The starting design was a 119-residue nanobody directed at the 10 kDa chaperonin from Carnobacteriaceae. It had no clear seat on the target, as the prediction could not settle on a reliable placement. The structures and binding effects described here all came from computation, and none was measured in a laboratory.

Target sequence: MLKPLSNRVVLQFEKEEEKKVGSFLLPNSAKPAENMAKVVAVAKDVEDVKVGDMVVFEAFASEKVAHNGEEYIVVKVENLVAIVD

Starting nanobody: QVQLVESGGGLVQAGGSLRLSCGASGTGFSVLIMGWYRQASGKQRELVASIIISGRARYADSVKGRFTISRDNAKNTVYLQMNSLKPEDTAVYYCKAQILMGRPLWEYWGQGTQVTVSS

Here is the predicted structure of the unmutated complex.
């Protein structure tokens, strides 16, 4: 389990099934964005975001990390754009 | 239902300026991230500038100091002021918007506008 340090959160994408259905139904010019993911861990000093939140993040300012066969995204809280729901 | 409408491209001499605009038409959505990408002939599409809903902007190194991105959240419109244009800025410029309309987050692209900078 990744435990982020200093103002960082760890994100993980939801399962592919909903993206597949969405792709088949969407117009050619509209696609689901790939920079929205679920928070799976937060650093001790993070107060405004909690595990389970869905967040929009700035992909340029994020790092992809592989751990135990799973892919994660590590990003600083300052590079989050919004919490959804 | 959402359309991105780009304008402002054209032919300009080196050292000149152009201002691109891109508006997201429609209602019932929030535009979280907007940006401009460009694709020169024979090259991959690259980020030029982006701006998030709070107004924080980011730029490719090749355009810093010459280009300025801004947005008008009331109109869901993004602008790119391009100054001191160089022939290497010649490309098709595409607007991208990431729009929250229910769930999930949607990515929209404009059709592109040609910018040609002559020497």
């Amino acid at each position: 389990m990744l435990k982020p340090l200093s103002n960082r959160v760890v994100l993980q994408f939801e399962k592919e099934e909903e993206k597949k259905v969405g792709s088949f139904l969407l117009p050619n010019s509209a696609k689901p964005a790939e920079n929205m993911a679920k928070v799976v861990a937060v650093a001790k000093d993070v107060e405004d975001v909690k595990v389970g939140d869905m967040v929009v993040f700035e992909a340029f300012a994020s790092e992809k990390v592989a751990h135990n066969g799973e892919e994660y995204i590590v990003v600083k809280v300052e590079n989050l754009v919004a919490i959804v729901d | 239902q959402v359309q991105l409408v780009e304008s402002g491209g054209g032919l300009v001499q080196a050292g000149g300026s152009l201002r691109l605009s891109c508006g997201a038409s429609g209602t019932g959505f929030s535009v979280l991230i907007m940006g401009w990408y460009r694709q020169a002939s024979g090259k991959q599409r690259e980020l030029v500038a982006s701006i998030i809903i709070s107004g924080r902007a980011r730029y490719a190194d090749s355009v810093k100091g010459r280009f300025t991105i801004s947005r008008d959240n009331a109109k869901n419109t993004v602008y790119l002021q391009m100054n001191s244009l160089k022939p290497e800025d010649t490309a098709v410029y595409y607007c991208k918007a990431q729009i929250l309309m229910g769930r999930p987050l949607w990515e929209y692209w404009g059709q592109g506008t040609q910018v040609t900078v002559s020497s």

Residues are numbered sequentially along each chain, without an antibody numbering scheme. Each trial was made on the baseline, meaning the best design up to that point, and compared with it. Changes always refer to the nanobody.

## Trial 1: positions 58 and 98

Arg58His/Gln98Glu was predicted to strengthen binding, and the pair became the baseline. The nanobody now had a defined placement, with His58 in CDR2 resting against the target's helical Phe60 and Glu98 in CDR3 hydrogen bonding to the target's Asn35. A histidine ring suits an aromatic neighbour, and a carboxylate readily accepts a hydrogen bond from an amide. Either change, or both, could have been responsible.

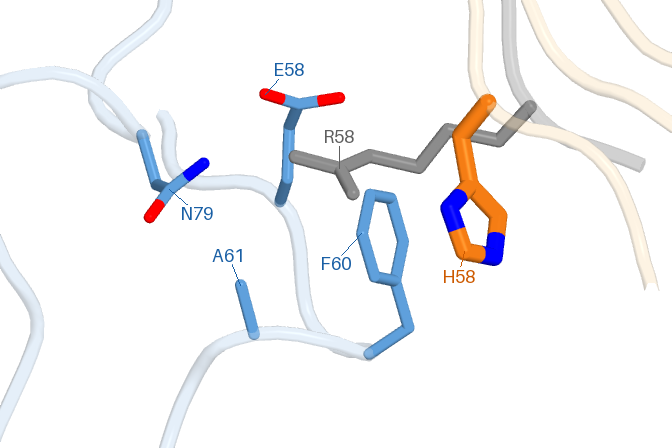
Arg58His is shown near the target's Glu58, Phe60 and Asn79, with the old side chain gray, the new one orange and target residues blue. Each close-up shows one of several predicted models, with close polar atoms joined by dashes; the text counts only contacts that most of the models share.

## Trial 2: positions 33, 52 and 103

With Ile33Phe/Ile52Leu/Arg103Val, predicted binding was much weaker. In the baseline, Ile33 in CDR1 and Ile52 in CDR2 both lay against the target's strand residue Val81, with Ile52 also reaching its Glu58. Arg103 in CDR3 only grazed the target's Met36, Met54 and Val84. The variant could not be placed reliably. Reshaping both isoleucines may have spoiled their fit around Val81, though no change was tested alone.

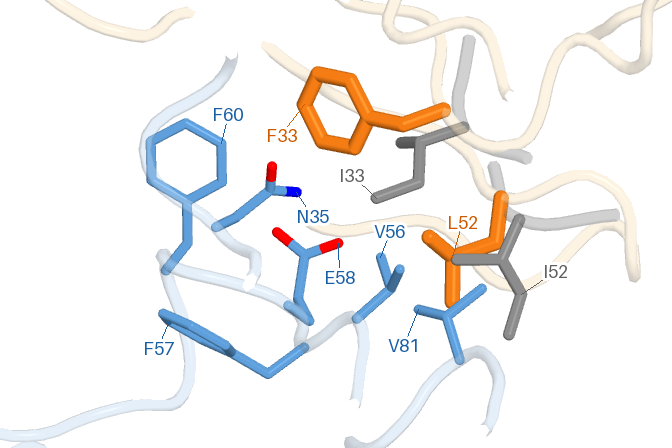
Ile33Phe and Ile52Leu are shown with the target's Val56, Glu58 and Val81.

## Trial 3: positions 52, 103 and 105

Ile52Gly/Arg103Tyr/Leu105Ile was predicted to weaken binding, and left the placement uncertain. Glycine removed the side chain that had met the target's Glu58 and Val81. In CDR3, Leu105 had formed a main-chain hydrogen bond with the target's Ala33 while contacting that residue and Val56, and isoleucine's branch near the backbone might have disturbed this. The tyrosine's share was unknown.

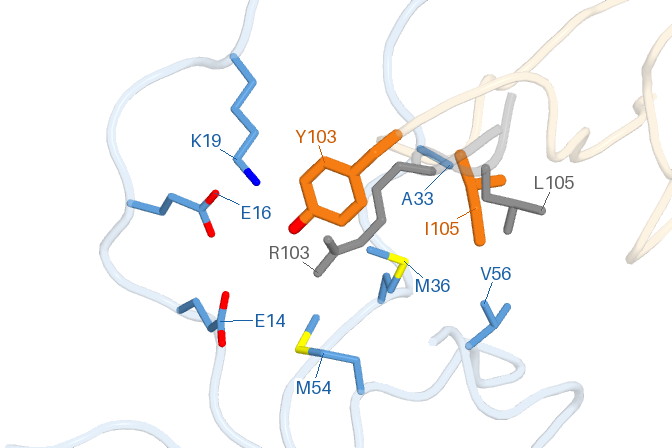
Leu105Ile and Arg103Tyr are shown with the target's Ala33, Met36, Met54 and Val56.

## Trial 4: positions 100 and 106

Predicted binding was far weaker for Leu100Glu/Trp106Phe. Within CDR3, Leu100 had covered the target's Val84, and Trp106 had spread across the target's loop residues Leu26, Lys31 and Pro32. No dependable arrangement remained. A charge against valine and a smaller ring against the loop were both plausible costs.

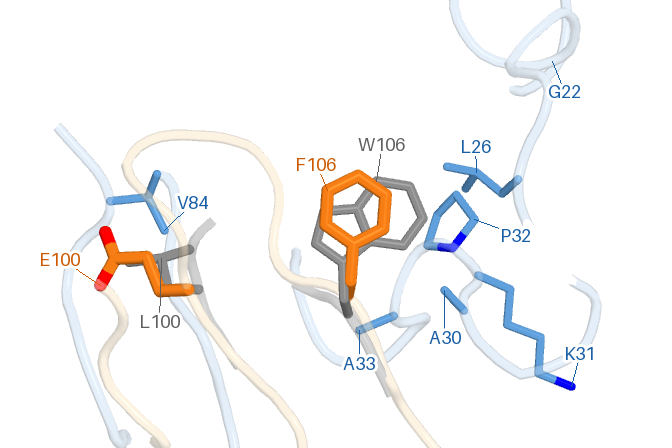
Trp106Phe and Leu100Glu are shown with the target's Leu26, Lys31, Pro32 and Val84.

## Trial 5: position 108

Tyr108Ala left predicted binding about the same, so the baseline kept its tyrosine. That CDR3 side chain had leaned on the target's Ala30, whereas alanine only brushed Pro27, Ser29 and Ala30. The nanobody's Trp109 gained a backbone hydrogen bond to the target's Ser29. Either the ring contributed little or the new bond made up for it.

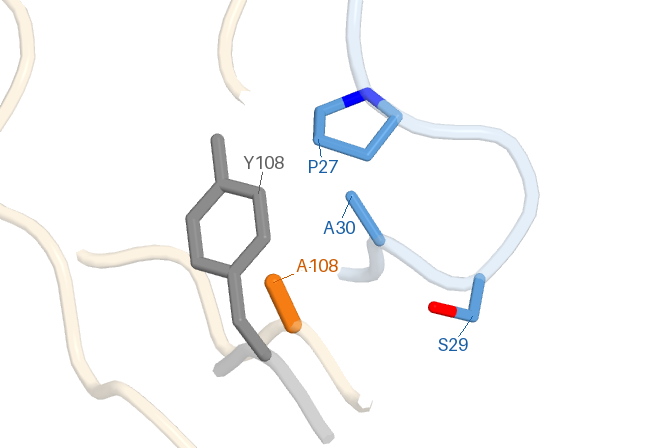
Tyr108Ala is shown beside the target's Pro27, Ser29 and Ala30.

## Trial 6: positions 33 and 108

Ile33Pro/Tyr108Pro was predicted to weaken binding sharply. The original residues had contacted the target's Val81 and Ala30, respectively, but the variant found no convincing position. Since alanine had been tolerated at 108, loss of the ring was an unlikely explanation. Proline's restricted backbone at either site, or the loss of Ile33, seemed more probable.

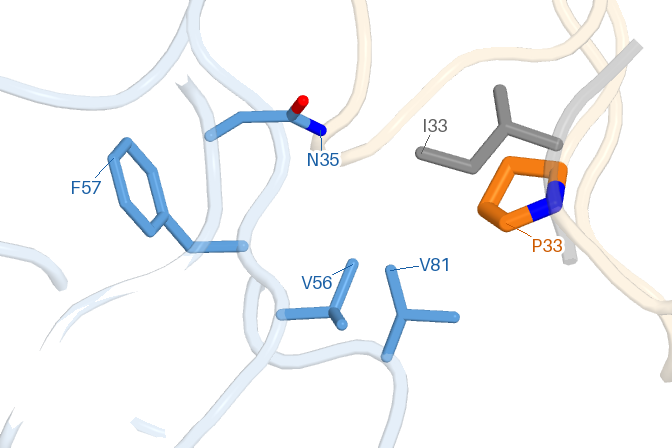
Ile33Pro is shown near the target's Val56 and Val81, with the variant laid onto the earlier design's pose.

## Trial 7: positions 98, 105 and 106

For Glu98Tyr/Leu105Met/Trp106Tyr, predicted binding was again much weaker, and the placement was unresolved. These changes altered three CDR3 contacts at once: Glu98 with the target's Asn35, Leu105 with its Ala33 and Val56, and Trp106 with its Leu26, Lys31 and Pro32. Tyrosine reproduces neither a carboxylate nor the breadth of an indole, which may have mattered.

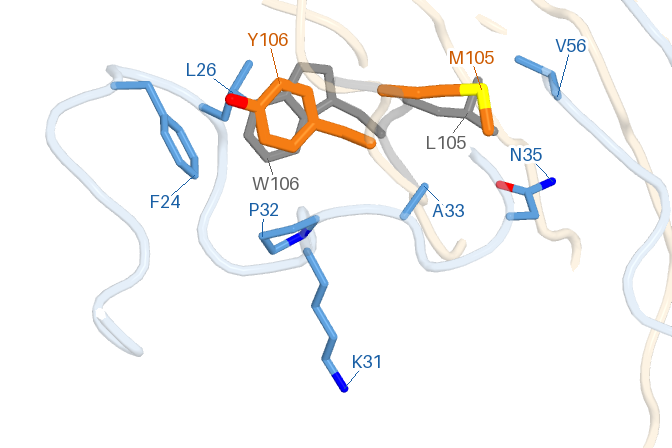
Leu105Met and Trp106Tyr are shown with the target's Leu26, Lys31, Pro32, Ala33 and Val56.

## Trial 8: position 56

Arg56Lys alone was predicted to weaken binding. This CDR2 arginine had formed a salt bridge with the target's Glu58 and a hydrogen bond to the backbone of its Glu78. Lysine kept the charge, yet the complex lost its defined arrangement. The likely inference was that the site needed arginine's reach and its several hydrogen bond donors, which can engage two partners together.

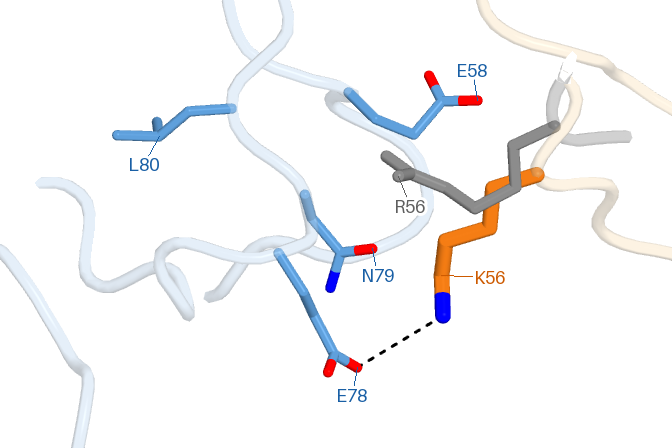
Arg56Lys is shown with the target's Glu58, Glu78, Asn79 and Leu80.

## Trial 9: positions 52 and 108

Ile52Thr/Tyr108Lys made predicted binding considerably weaker, with no trustworthy placement. Threonine offered less nonpolar surface where Ile52 had met the target's Glu58 and Val81, while lysine brought a charge to the position facing its Ala30. Either could have hurt.

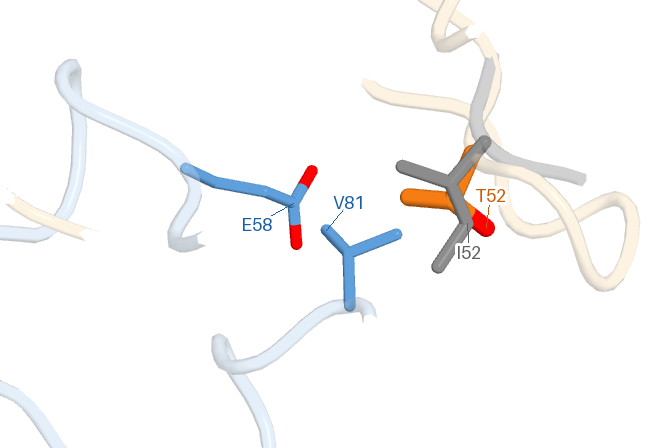
Ile52Thr is shown by the target's Glu58 and Val81, with the variant laid onto the earlier design's pose.

## Trial 10: position 105

Predicted binding was essentially unchanged by Leu105Tyr, which was not carried forward. Tyrosine preserved the main-chain hydrogen bond to the target's Ala33 and the contacts with Ala33 and Val56, and also reached Met36. There was evidently room for a ring, but the added contact brought no clear benefit.

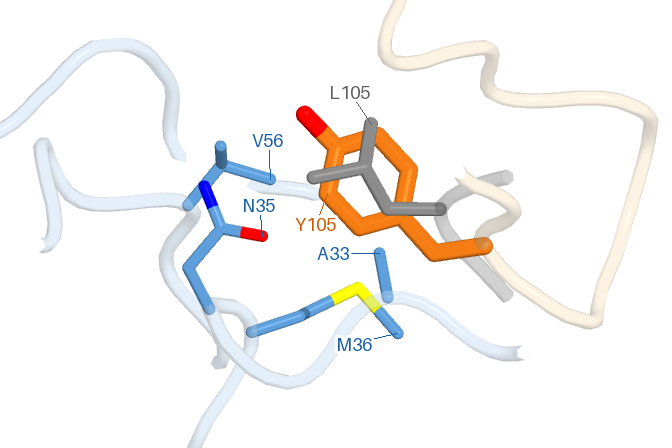
Leu105Tyr is shown with the target's Ala33, Asn35, Met36 and Val56.

## Trial 11: positions 32, 33 and 56

Leu32Pro/Ile33Val/Arg56Ser was predicted to weaken binding greatly, and the nanobody could no longer be positioned with confidence. In CDR1, Leu32 and Ile33 had rested on the target's strand residues Val56 and Val81, respectively, and both replacements were smaller. Serine was also too short and uncharged to replace the Arg56 salt bridge to the target's Glu58. That loss fitted the lysine result, although the CDR1 changes could have added to it.

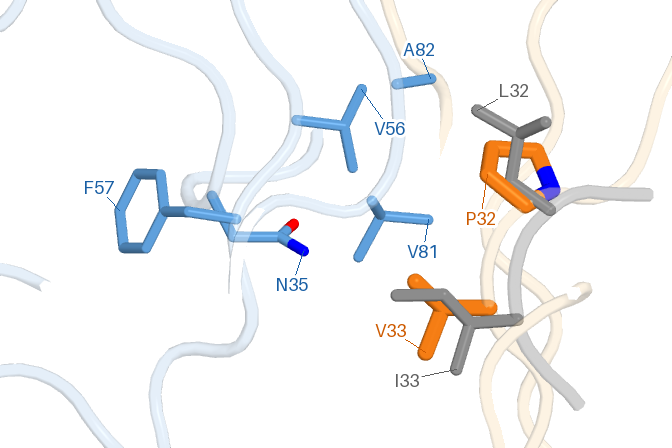
Ile33Val and Leu32Pro are shown with the target's Val56, Phe57 and Val81.

## Trial 12: position 108

With Tyr108Met, predicted binding was stronger, and this became the new baseline. Methionine kept tyrosine's contact with the target's Ala30 and added Pro27. The nanobody's N-terminus also joined in: Gln1 lay against the target's Leu25 and Leu26, and Val2 formed a main-chain hydrogen bond with Leu25. A flexible nonpolar side chain may have let this target loop settle closer, offering more surface than alanine without tyrosine's rigid bulk.

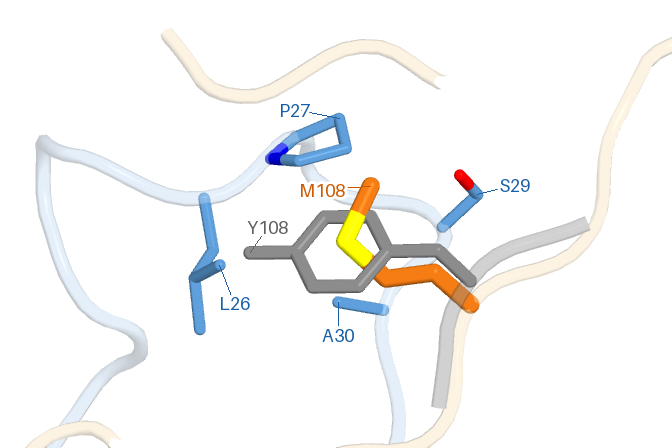
Tyr108Met is shown with the target's Leu26, Pro27, Ser29 and Ala30.

## Trial 13: positions 50, 52 and 105

Ser50Ile/Ile52Gly/Leu105Arg gave far weaker predicted binding and no settled placement. Ser50 in CDR2 had only skimmed the target's Phe60, and Ile52 had contacted its Glu58 and Val81. Leu105 by now sat among the target's Ala33, Asn35, Met36 and Val56. Putting a charge into that largely nonpolar site, removing the side chain at 52 or adding bulk at 50 could each have contributed.

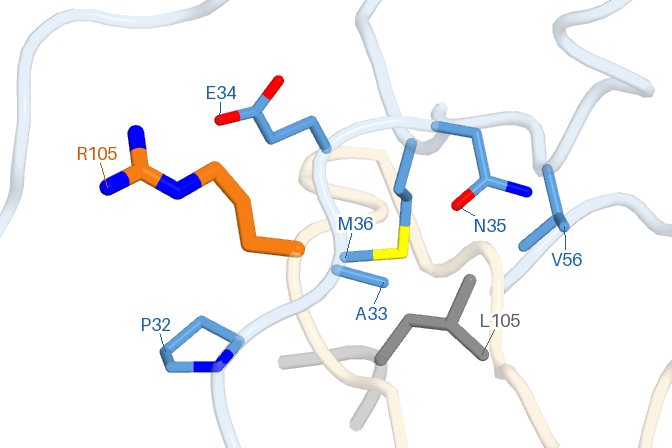
Leu105Arg is shown near the target's Ala33, Asn35, Met36 and Val56, with the variant laid onto the earlier design's pose.

## Trial 14: position 105

Leu105Phe was predicted to weaken binding. Phenylalanine retained the main-chain bond to the target's Ala33 and the same neighbours, Ala33, Asn35, Met36 and Val56. The only contact lost was a distant one, between the nanobody's Gln1 and the target's Leu25. The local contacts did not explain the result, and since tyrosine had been neutral on the earlier baseline, ring size alone was a poor explanation.

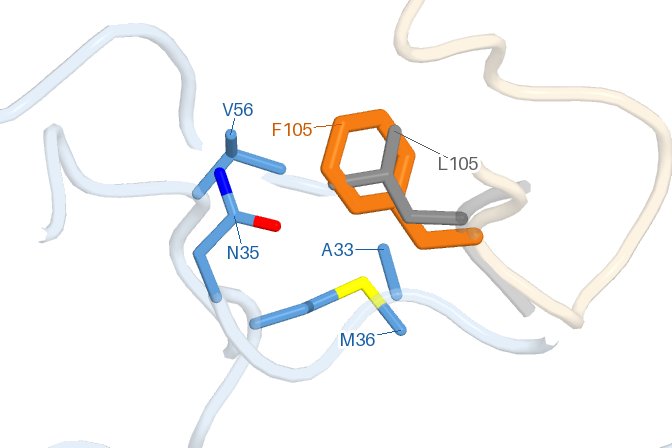
Leu105Phe is shown with the target's Ala33, Asn35, Met36 and Val56.

## Trial 15: positions 54, 57 and 104

Predicted binding was much stronger with Ser54Gly/Ala57Thr/Pro104Ser, and all three changes entered the baseline. Positions 54 and 57 in CDR2 made no consistent target contact before or after. In CDR3, Pro104 had grazed the target's Met36, and serine lightly touched both Met36 and Lys20. The neighbouring Arg103 gained a contact with the target's C-terminal Asp85. These small differences hardly accounted for so large a gain. Glycine and the removal of proline may have let the loops adjust, but no single change could be credited.

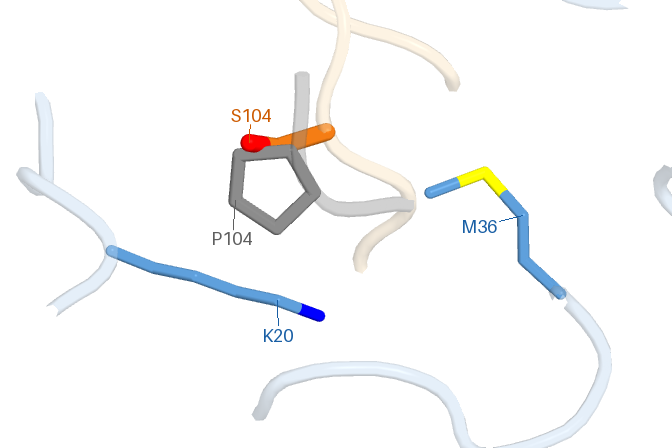
Pro104Ser is shown beside the target's Lys20 and Met36.

## Trial 16: positions 52 and 106

Ile52Arg/Trp106Leu was predicted to weaken binding. Arg52 formed a salt bridge with the target's Glu58 and hydrogen bonds to the backbone of Glu78 and Leu80, but gave up isoleucine's contact with Val81. Trp106 had covered the target's Lys20, Leu26, Ala30, Lys31 and Pro32, whereas leucine merely grazed Lys31, Pro32 and Ala33. The nanobody's Gln1 also lost its hold on the target's Leu26, and Val2 its bond to Leu25. The new polar contacts apparently did not repay these losses.

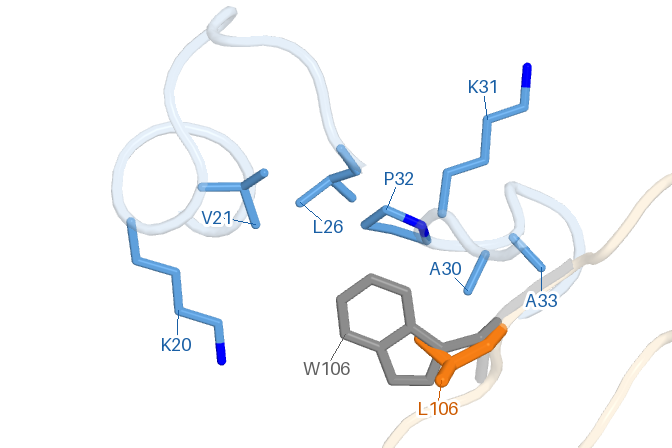
Trp106Leu is shown with the target's Lys20, Leu26, Ala30, Lys31 and Pro32.

## The final design and what the target wants

The best design came from trial 15 and carried Ser54Gly/Ala57Thr/Arg58His/Gln98Glu/Pro104Ser/Tyr108Met. Its predicted binding was much stronger than that of the start, although the modelled interface was only moderately confident.

Final nanobody: QVQLVESGGGLVQAGGSLRLSCGASGTGFSVLIMGWYRQASGKQRELVASIIIGGRTHYADSVKGRFTISRDNAKNTVYLQMNSLKPEDTAVYYCKAEILMGRSLWEMWGQGTQVTVSS

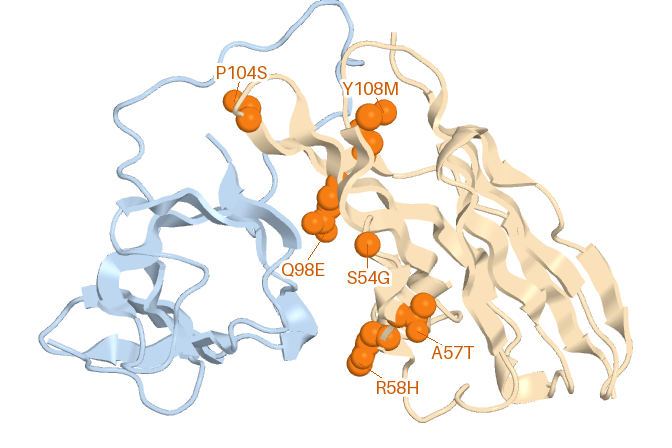
The final complex is shown with the target pale blue, the nanobody pale orange and the side chains that differ from the start as orange spheres.

The predictions favored a binder that held the target's loop from Lys20 to Ala33 while covering the nonpolar strand residues nearby. Along the loop, this meant a broad aromatic at nanobody position 106, flexible nonpolar methionines at 101 and 108, and main-chain hydrogen bonds from Val2, Leu105 and Glu107 to the target's Leu25, Ala33 and Lys31, respectively. On the strands, the favored design kept the aliphatic Leu32 and Leu105 against the target's Val56, Ile33 and Ile52 against Val81, and Leu100 against Val84.

Around those patches, the predictions favored arginine at nanobody position 56 for the target's Glu58 and the backbone of Glu78 and Leu80. The final design also paired Glu98 with the target's Asn35, Arg103 with its Asp85, and His58 and framework Leu47 with its Phe60.

The clearest changes to avoid were lysine at 56 and phenylalanine at 105, each predicted to weaken binding on its own. The predictions also disfavored every variant that replaced Ile33, Ile52 or Trp106, or put a charge at 100, 105 or 108, though those changes always came in combination with others.